# Substitutions in a minibinder against a nucleoside phosphorylase

The target is pyrimidine/purine nucleoside phosphorylase from Salmonella typhimurium.

Target sequence: MLQSNEYFSGKVKSIGFTSSSTGRASVGVMAEGEYTFGTAEPEEMTVVSGALKVLLPGTVEWKVYTAGEVFNVPGHSEFHLQVAEPASYLCRYL

Starting binder sequence: GQQQQQGGGEEEEEEEMRRQMQAAERRLEMLTALLRANPGSPRIRRAKRAALRYLREYYYYFPI

Backbone model:
């Protein structure tokens, strides 16, 4: 039921799960670094701690999201991140 | 009855895709380091962009 995932040699790690309150979701941590991730389904990303600097598809400006803030990524797309120090997130698959 | 081999085959295929994704991630990291050492190289920049495009296909199967 809990599924452990890792990316980029362990620099990003998440635990996927499903619950009645979230639907299908994951909680994860990104270490300092730059990342590109793709999406199949649309995703709602909530920053839990720290900050994520994000470039969303179809945009040219990077935007910083901090704890409690939410951004949405379209399905069948990609987004880019710059992470200055470890940050955590909740991702819900829509 | 049920054929349990089909379930086992899907797990083996998923594990292989994870290994391929991890290999693609390592290649992207290598190209990133190479571009840092050669910041004016259009060839390395193009190779890094291609590696990112290739890696994107795996995130359909392994979303964060």
């Amino acid at each position: 039921m809990l599924q452990s995932n890792e990316y980029f040699s362990g620099k990003v790690k998440s635990i996927g799960f499903t619950s009645s309150s979230t639907g299908r979701a994951s909680v994860g941590v990104m270490a300092e670094g730059e990342y590109t991730f793709g999406t199949a389904e649309p995703e709602e990303m909530t920053v839990v701690s720290g900050a994520l600097k994000v470039l969303l598809p179809g945009t040219v400006e990077w935007k910083v999201y901090t704890a409690g803030e939410v951004f949405n990524v379209p399905g069948h797309s990609e987004f880019h991140l710059q992470v200055a120090e470890p940050a955590s997130y909740l991702c819900r698959y829509l | 009855g049920q054929q349990q081999q089909q379930g086992g085959g899907e797990e083996e295929e998923e594990e292989e895709m994870r290994r391929q994704m991890q290999a693609a991630e390592r290649r992207l990291e290598m190209l990133t380091a190479l571009l840092r050492a050669n910041p004016g190289s259009p060839r390395i920049r193009r190779a890094k962009r291609a590696a990112l495009r290739y890696l994107r296909e795996y995130y359909y199967y392994f979303p964060i």

Every structure and outcome here comes from computing and comparing predicted complexes, and none is measured.

## L52F

L52, in the binder's second helix, rests against target T36. What does L52F do to predicted binding?

Predicted binding is greatly enhanced, and this design becomes the current lead. F52 keeps T36 and also reaches target E78, while the backbone of binder P63 gains a hydrogen bond to target Y93. The broad ring probably covers these target strands more fully than leucine can.

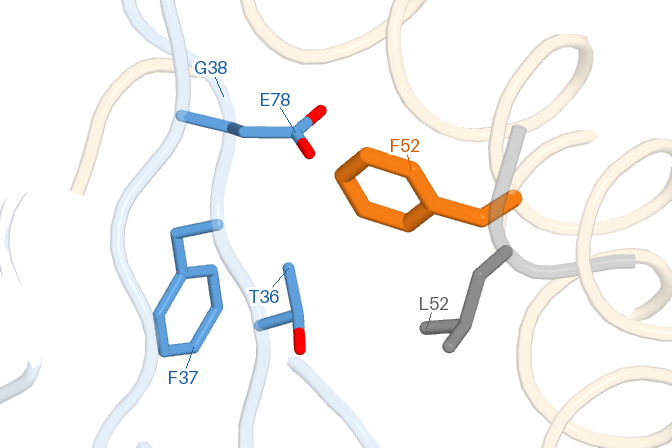
L52F beside target T36, F37, G38 and E78, with the old side chain in gray, the new one in orange and target residues in blue. Here and below, any dashes link polar atoms that lie close in one sampled model; the text follows the consensus of the predictions, so the two can differ.

## Y60E

Binder Y60, further along the second helix, lies against A40 in a target loop. Does modelled binding rise after Y60E?

No, it stays about flat in the model, and the current lead is unchanged. E60 still meets A40. Binder R18 gains a hydrogen bond to the target backbone at S4, and binder R56 does so at T39 and H76, while binder I64 loses its bond to target Y93. The ring at position 60 appears dispensable.

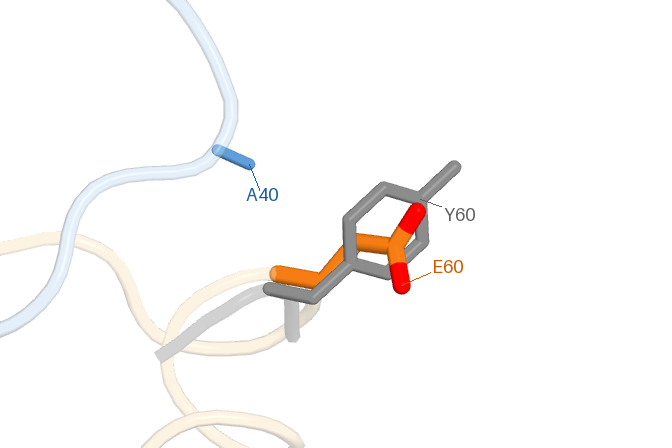
Y60E next to target A40.

## R36K

R36, in the binder's first helix, has no lasting contact with the target. Does R36K strengthen the binder's predicted hold?

No, predicted binding gets weaker, so the current lead keeps arginine. K36 forms a salt bridge with target E34, and packing is added at target F8 and H76. However, hydrogen bonds disappear between binder R18 and target N5 and between binder I64 and target Y89. In this design, those losses may outweigh the new charge pair.

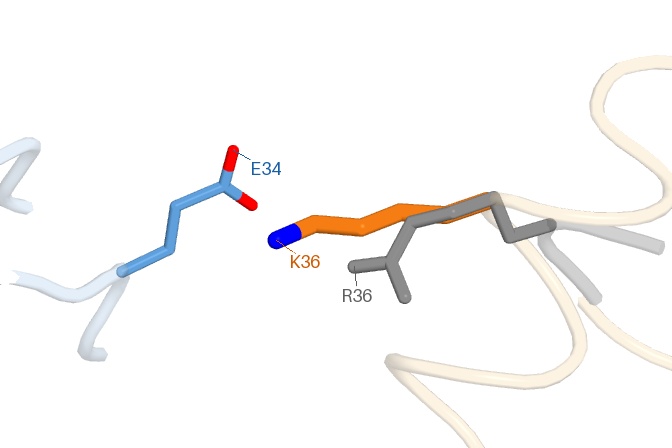
R36K with target E34.

## E25R

Binder E25, in the first helix, sits against target Y7 and F8 and hydrogen bonds to the F8 backbone. How does E25R affect modelled recognition of the target?

Recognition is predicted to suffer badly, and the substitution is dropped. The binder cannot be placed reliably, so its new contacts are unknown. Glutamate can accept a hydrogen bond from a backbone NH, and the longer, positive arginine is unlikely to fill that role.

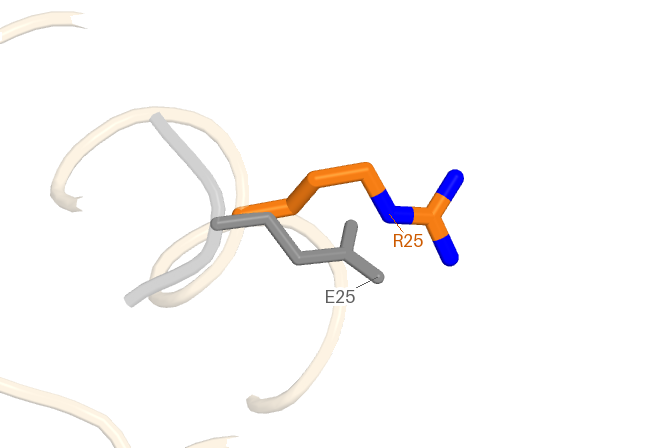
E25R, with the old binder laid onto the new pose and no target residue near enough to draw.

## Y59H

From the second helix, binder Y59 contacts target Y7, F37 and G38. What is the expected consequence of Y59H for binding?

Computed binding is reduced, and tyrosine stays. H59 keeps all three neighbours and adds a hydrogen bond to the G38 backbone. Elsewhere, binder I64 trades target Y7 for M45 and F79, binder E29 leaves target F8, and binder P63 loses its bond to target Y93. A smaller, more polar ring may support this aromatic cluster less well.

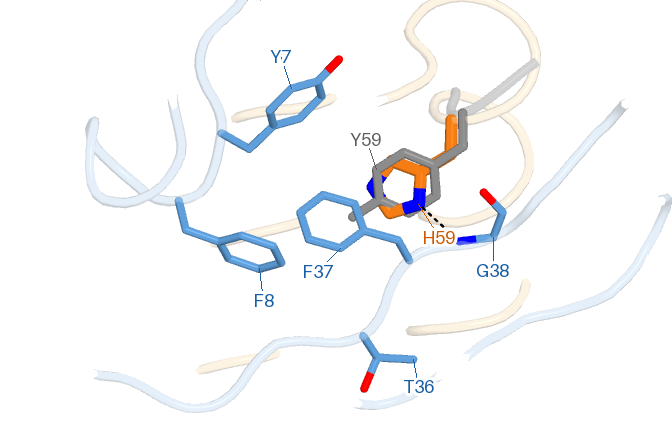
Y59H among target Y7, F8, T36, F37 and G38.

## I64A

I64 ends the binder's C-terminal loop, where it touches target Y7 and F37 and makes backbone hydrogen bonds to target S26, Y89 and Y93. Is binding predicted to rise after I64A?

No, it is predicted to fall steeply, and the current lead stands. No dependable arrangement of the complex emerges. Alanine offers the same backbone groups, which suggests that the tail also needs a substantial hydrophobic side chain to seat it.

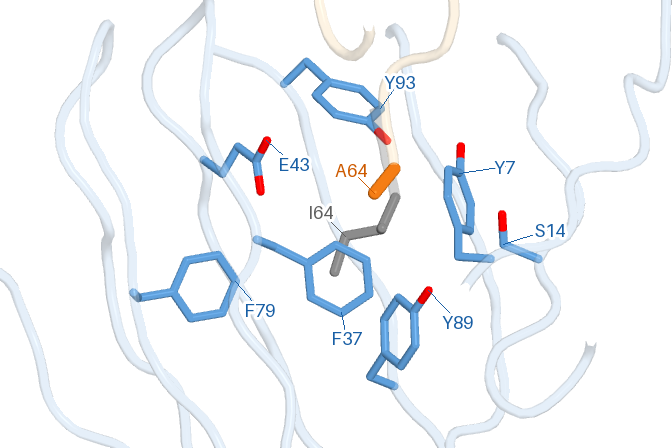
I64A with target Y7, S14, F37, E43, F79, Y89 and Y93.

## E14N+E25M+Y59F+P63M

In the binder's helices, E14 hydrogen bonds to target Q3, E25 engages target Y7 and F8, and Y59 meets target Y7, F37 and G38. In its tail, P63 lies on target Y93 and bonds through its backbone to target Y7 and Y93. Does E14N+E25M+Y59F+P63M tighten the modelled hold on the target?

No, modelled binding gets much weaker, and all four are discarded. The pose is too uncertain to yield contacts. Losing the E25 carboxylate or the stiffness of proline could be responsible, but this design isolates no single cause.

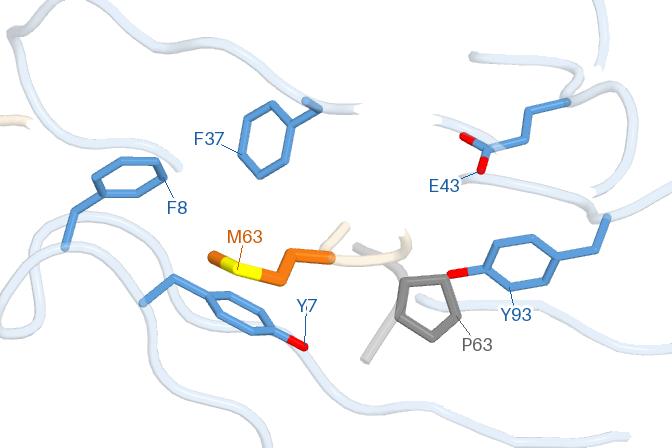
P63M with target Y7, F8, F37, E43 and Y93.

## I64L

The binder's terminal I64 tucks its side chain against target Y7 and F37. How well is the binder expected to recognise the target after I64L, which only moves a branch?

Predicted recognition suffers, so isoleucine remains. L64 keeps both neighbours, adds packing with target M45 and Y89, and gains a backbone hydrogen bond to target S14. Among other shifts, binder F52 exchanges target E78 for H80. These mostly added contacts do not explain the decline, though isoleucine's shape may fit the site better.

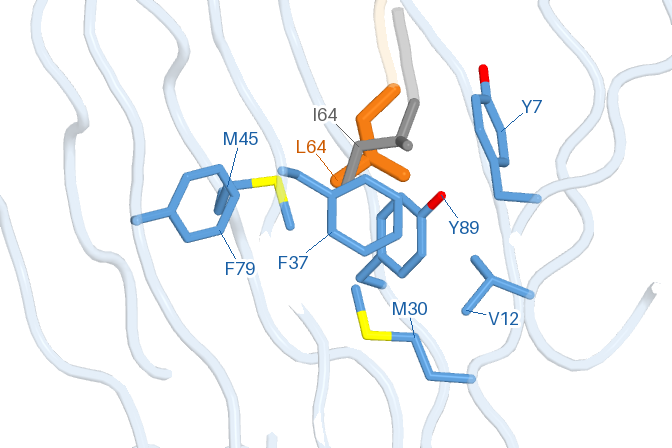
I64L among target Y7, V12, M30, F37, M45, F79 and Y89.

## F62M

F62, in the binder's tail, contacts target Y7 through a backbone hydrogen bond. What does F62M mean for computed binding?

Computed binding is sharply reduced, with no trustworthy placement of the binder, and phenylalanine is retained. A backbone contact alone does not account for this. The ring may help organise the tail so that its backbone lines up with the target.

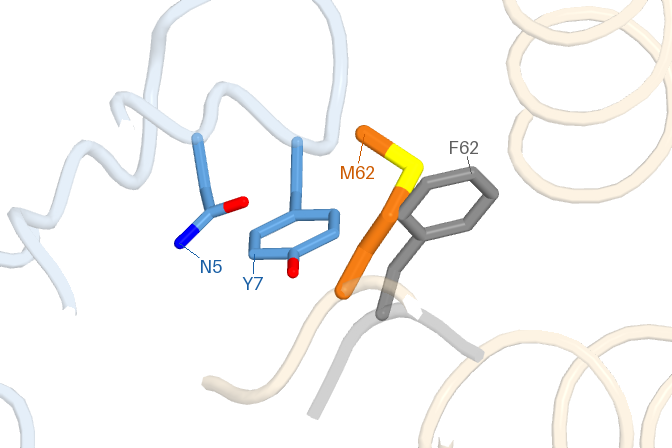
F62M near target N5 and Y7.

## E25N

Binder E25 reaches from the first helix to target Y7 and F8, including the F8 backbone. Does predicted binding go up with E25N?

No, it drops a long way in the prediction, and E25 stays. The binder's position is again uncertain. Asparagine can accept hydrogen bonds but is shorter and neutral, so glutamate's reach, its charge or both probably matter. That reading also fits the arginine and methionine designs.

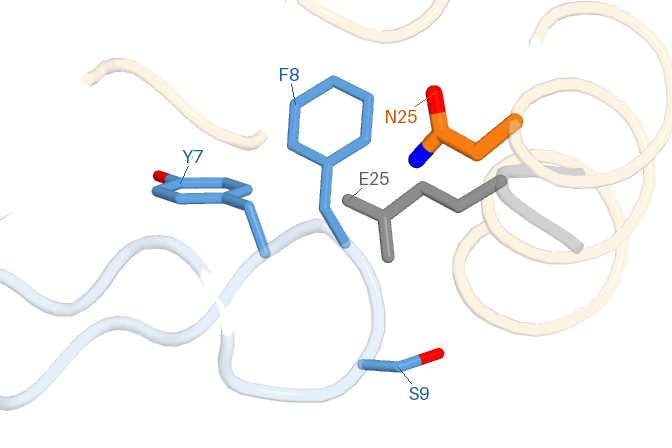
E25N beside target Y7, F8 and S9.

## L55W

Binder L55, in the second helix, leans on target F8. Is L55W expected to strengthen the binder's grip?

No, predicted binding becomes far weaker, and leucine is kept. The model settles on no reliable complex. The bulky indole plausibly crowds the space around target F8, so the benefit of a ring at binder position 52 is no general rule about size.

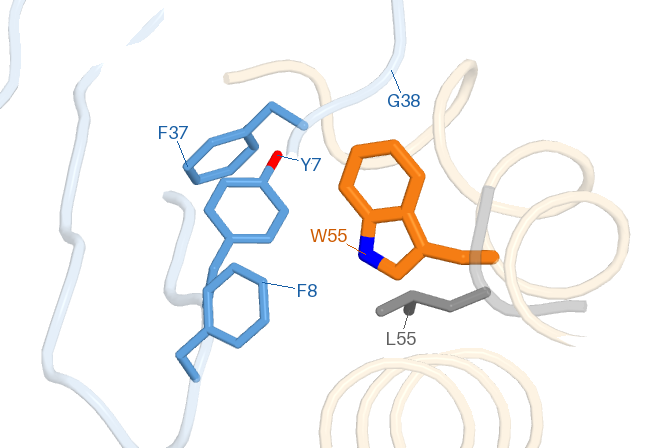
L55W with target Y7, F8, F37 and G38.

## Y60A

The ring of binder Y60 sits near the end of the second helix, in contact with target A40. What effect does Y60A have on predicted recognition?

Recognition improves in the model, and this design becomes the current lead, carrying L52F+Y60A. A60 only grazes A40. Binder R56 now hydrogen bonds to the backbone of target H76 and contacts target S77, while binder I64 loses its bond to target Y93.

Removing bulk may let the helix settle against the target, and alanine also favors helical structure. Glutamate removes the ring too, but its greater size or its charge may cancel the benefit.

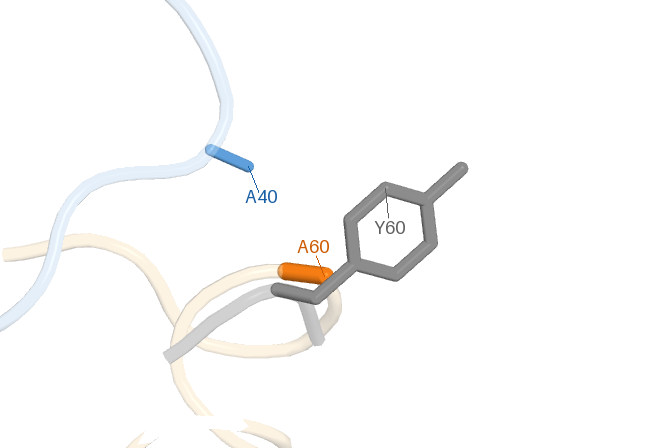
Y60A next to target A40.

## M17L

M17, in the binder's first helix, makes no consistent contact with the target. What is the modelled binding consequence of M17L?

Modelled binding is essentially unaltered, and the substitution is not carried forward. L17 likewise finds no regular partner. Binder R56 loses its contacts with target H76 and S77 at little apparent cost, which cautions against crediting them for the gain from Y60A.

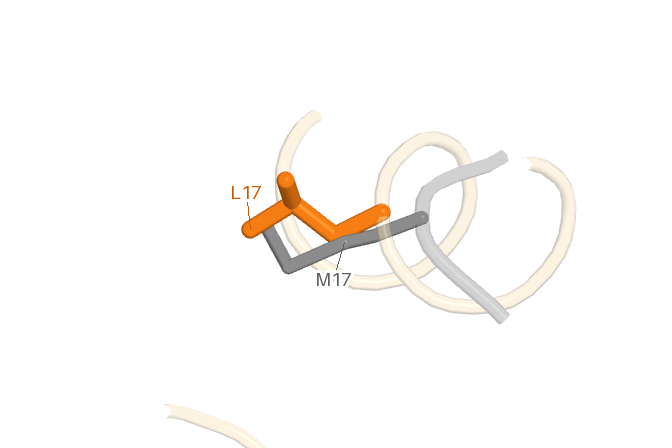
M17L, with no target residue close enough to show.

## I44L

Binder I44 lies early in the second helix and has no persistent target contact. Does computed binding rise after I44L?

No, computed binding stays roughly level, and the current lead is kept. L44 also stays out of the interface, while the backbone of binder I64 swaps a hydrogen bond to target S14 for one to Y93. The same exchange is costly at position 64, probably because that side chain must fit against the target.

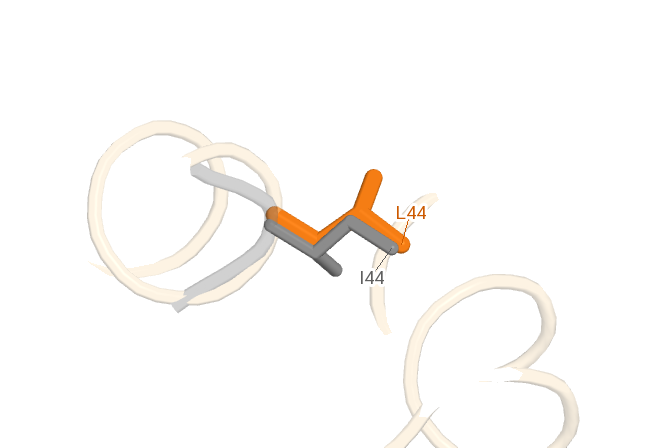
I44L, with no target residue within drawing distance.

## E14Y+R36K+F52T+I64M

Binder E14 hydrogen bonds to target Q3, and binder R36 has no steady partner. Binder F52 covers target T36 and E78, while the side chain of binder I64 meets target Y7, F37 and Y89. Does E14Y+R36K+F52T+I64M give a stronger predicted hold?

No, predicted binding weakens greatly, and the set is rejected. Y14 hardly reaches Q3, K36 pairs with target E34, and T52 keeps E78 but loses T36. M64 retains the backbone hydrogen bonds but leaves Y7 and picks up target M45 and F79. Binder R18 and L55 also lose target N5 and F8, respectively.

Earlier designs make the changes at 52 and 64 plausible causes, and R36K is unfavorable alone, but their shares cannot be separated.

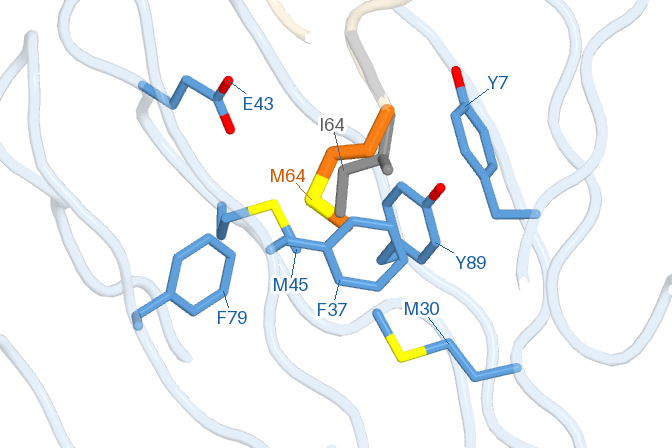
I64M among target Y7, M30, F37, E43, M45, F79 and Y89.

## Q3N+Q4N+L28F+R36K

The binder's Q3 and Q4, in its N-terminal loop, have no stable target contacts. In its first helix, L28 touches target F8 and R36 has no regular partner. How does Q3N+Q4N+L28F+R36K change expected recognition of the target?

Predicted recognition improves, and all four substitutions join the current lead. N3 and N4 remain unengaged, F28 lies on target T36 instead of F8, and K36 forms a salt bridge with target E34. Binder F52 adds target F37, while binder R56 loses target S77.

F28 and F52 may together cover the target strand around T36 more completely. No substitution can take the credit alone, however, and R36K may be either helpful in this setting or merely tolerated.

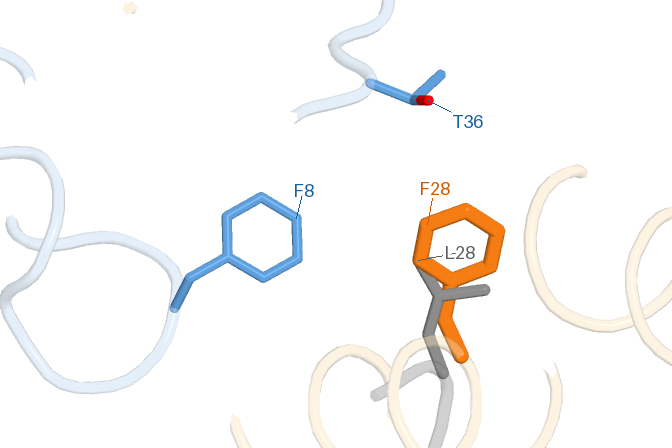
L28F with target F8 and T36.

## The resulting binder

The best design overall carries Q3N+Q4N+L28F+R36K+L52F+Y60A. It is predicted to bind far better than the starting design, and its interface is modelled with confidence.

Final binder sequence: GQNNQQGGGEEEEEEEMRRQMQAAERRFEMLTALLKANPGSPRIRRAKRAAFRYLREYYAYFPI

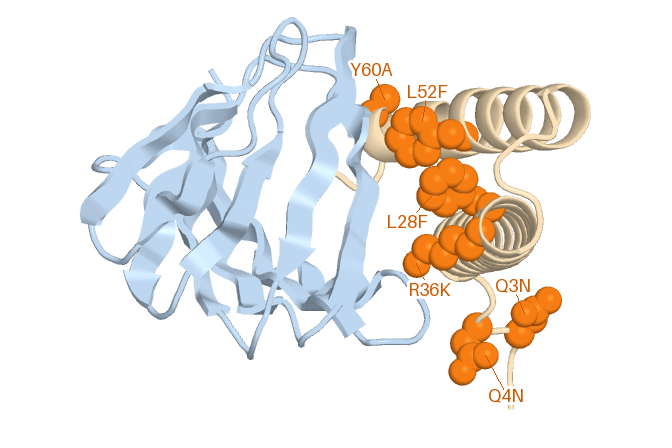
The whole final complex, with the target in pale blue, the binder in pale orange and side chains that differ from the start as orange spheres.

## What this target wants from a binder

The predictions favor a binder that surrounds target Y7 and F8, here with M21, E25, E29, L55 and Y59. Among the residues tried, they prefer glutamate at 25 to bond to the target backbone, a moderately sized leucine at 55 and tyrosine at 59. They also favor a tail of F62, P63 and I64, whose backbone hydrogen bonds to the target while isoleucine fits against target Y7 and F37.

Over target T36, phenylalanine at binder position 52 gives the largest predicted gain from a single substitution, whereas phenylalanine at 28 is supported only in combination. Position 60 does best with a small alanine. Binder R18, E29 and K36 supply polar links to target N5, K11 and E34, respectively, though none is shown to help by itself.

The predictions argue against replacing E25 or F62, putting tryptophan at 55 or histidine at 59, and shrinking or reshaping I64. Conservative changes away from the interface, at 17 and 44, make little difference. An added salt bridge or hydrogen bond does not ensure better predicted binding, especially when existing contacts are lost along with it.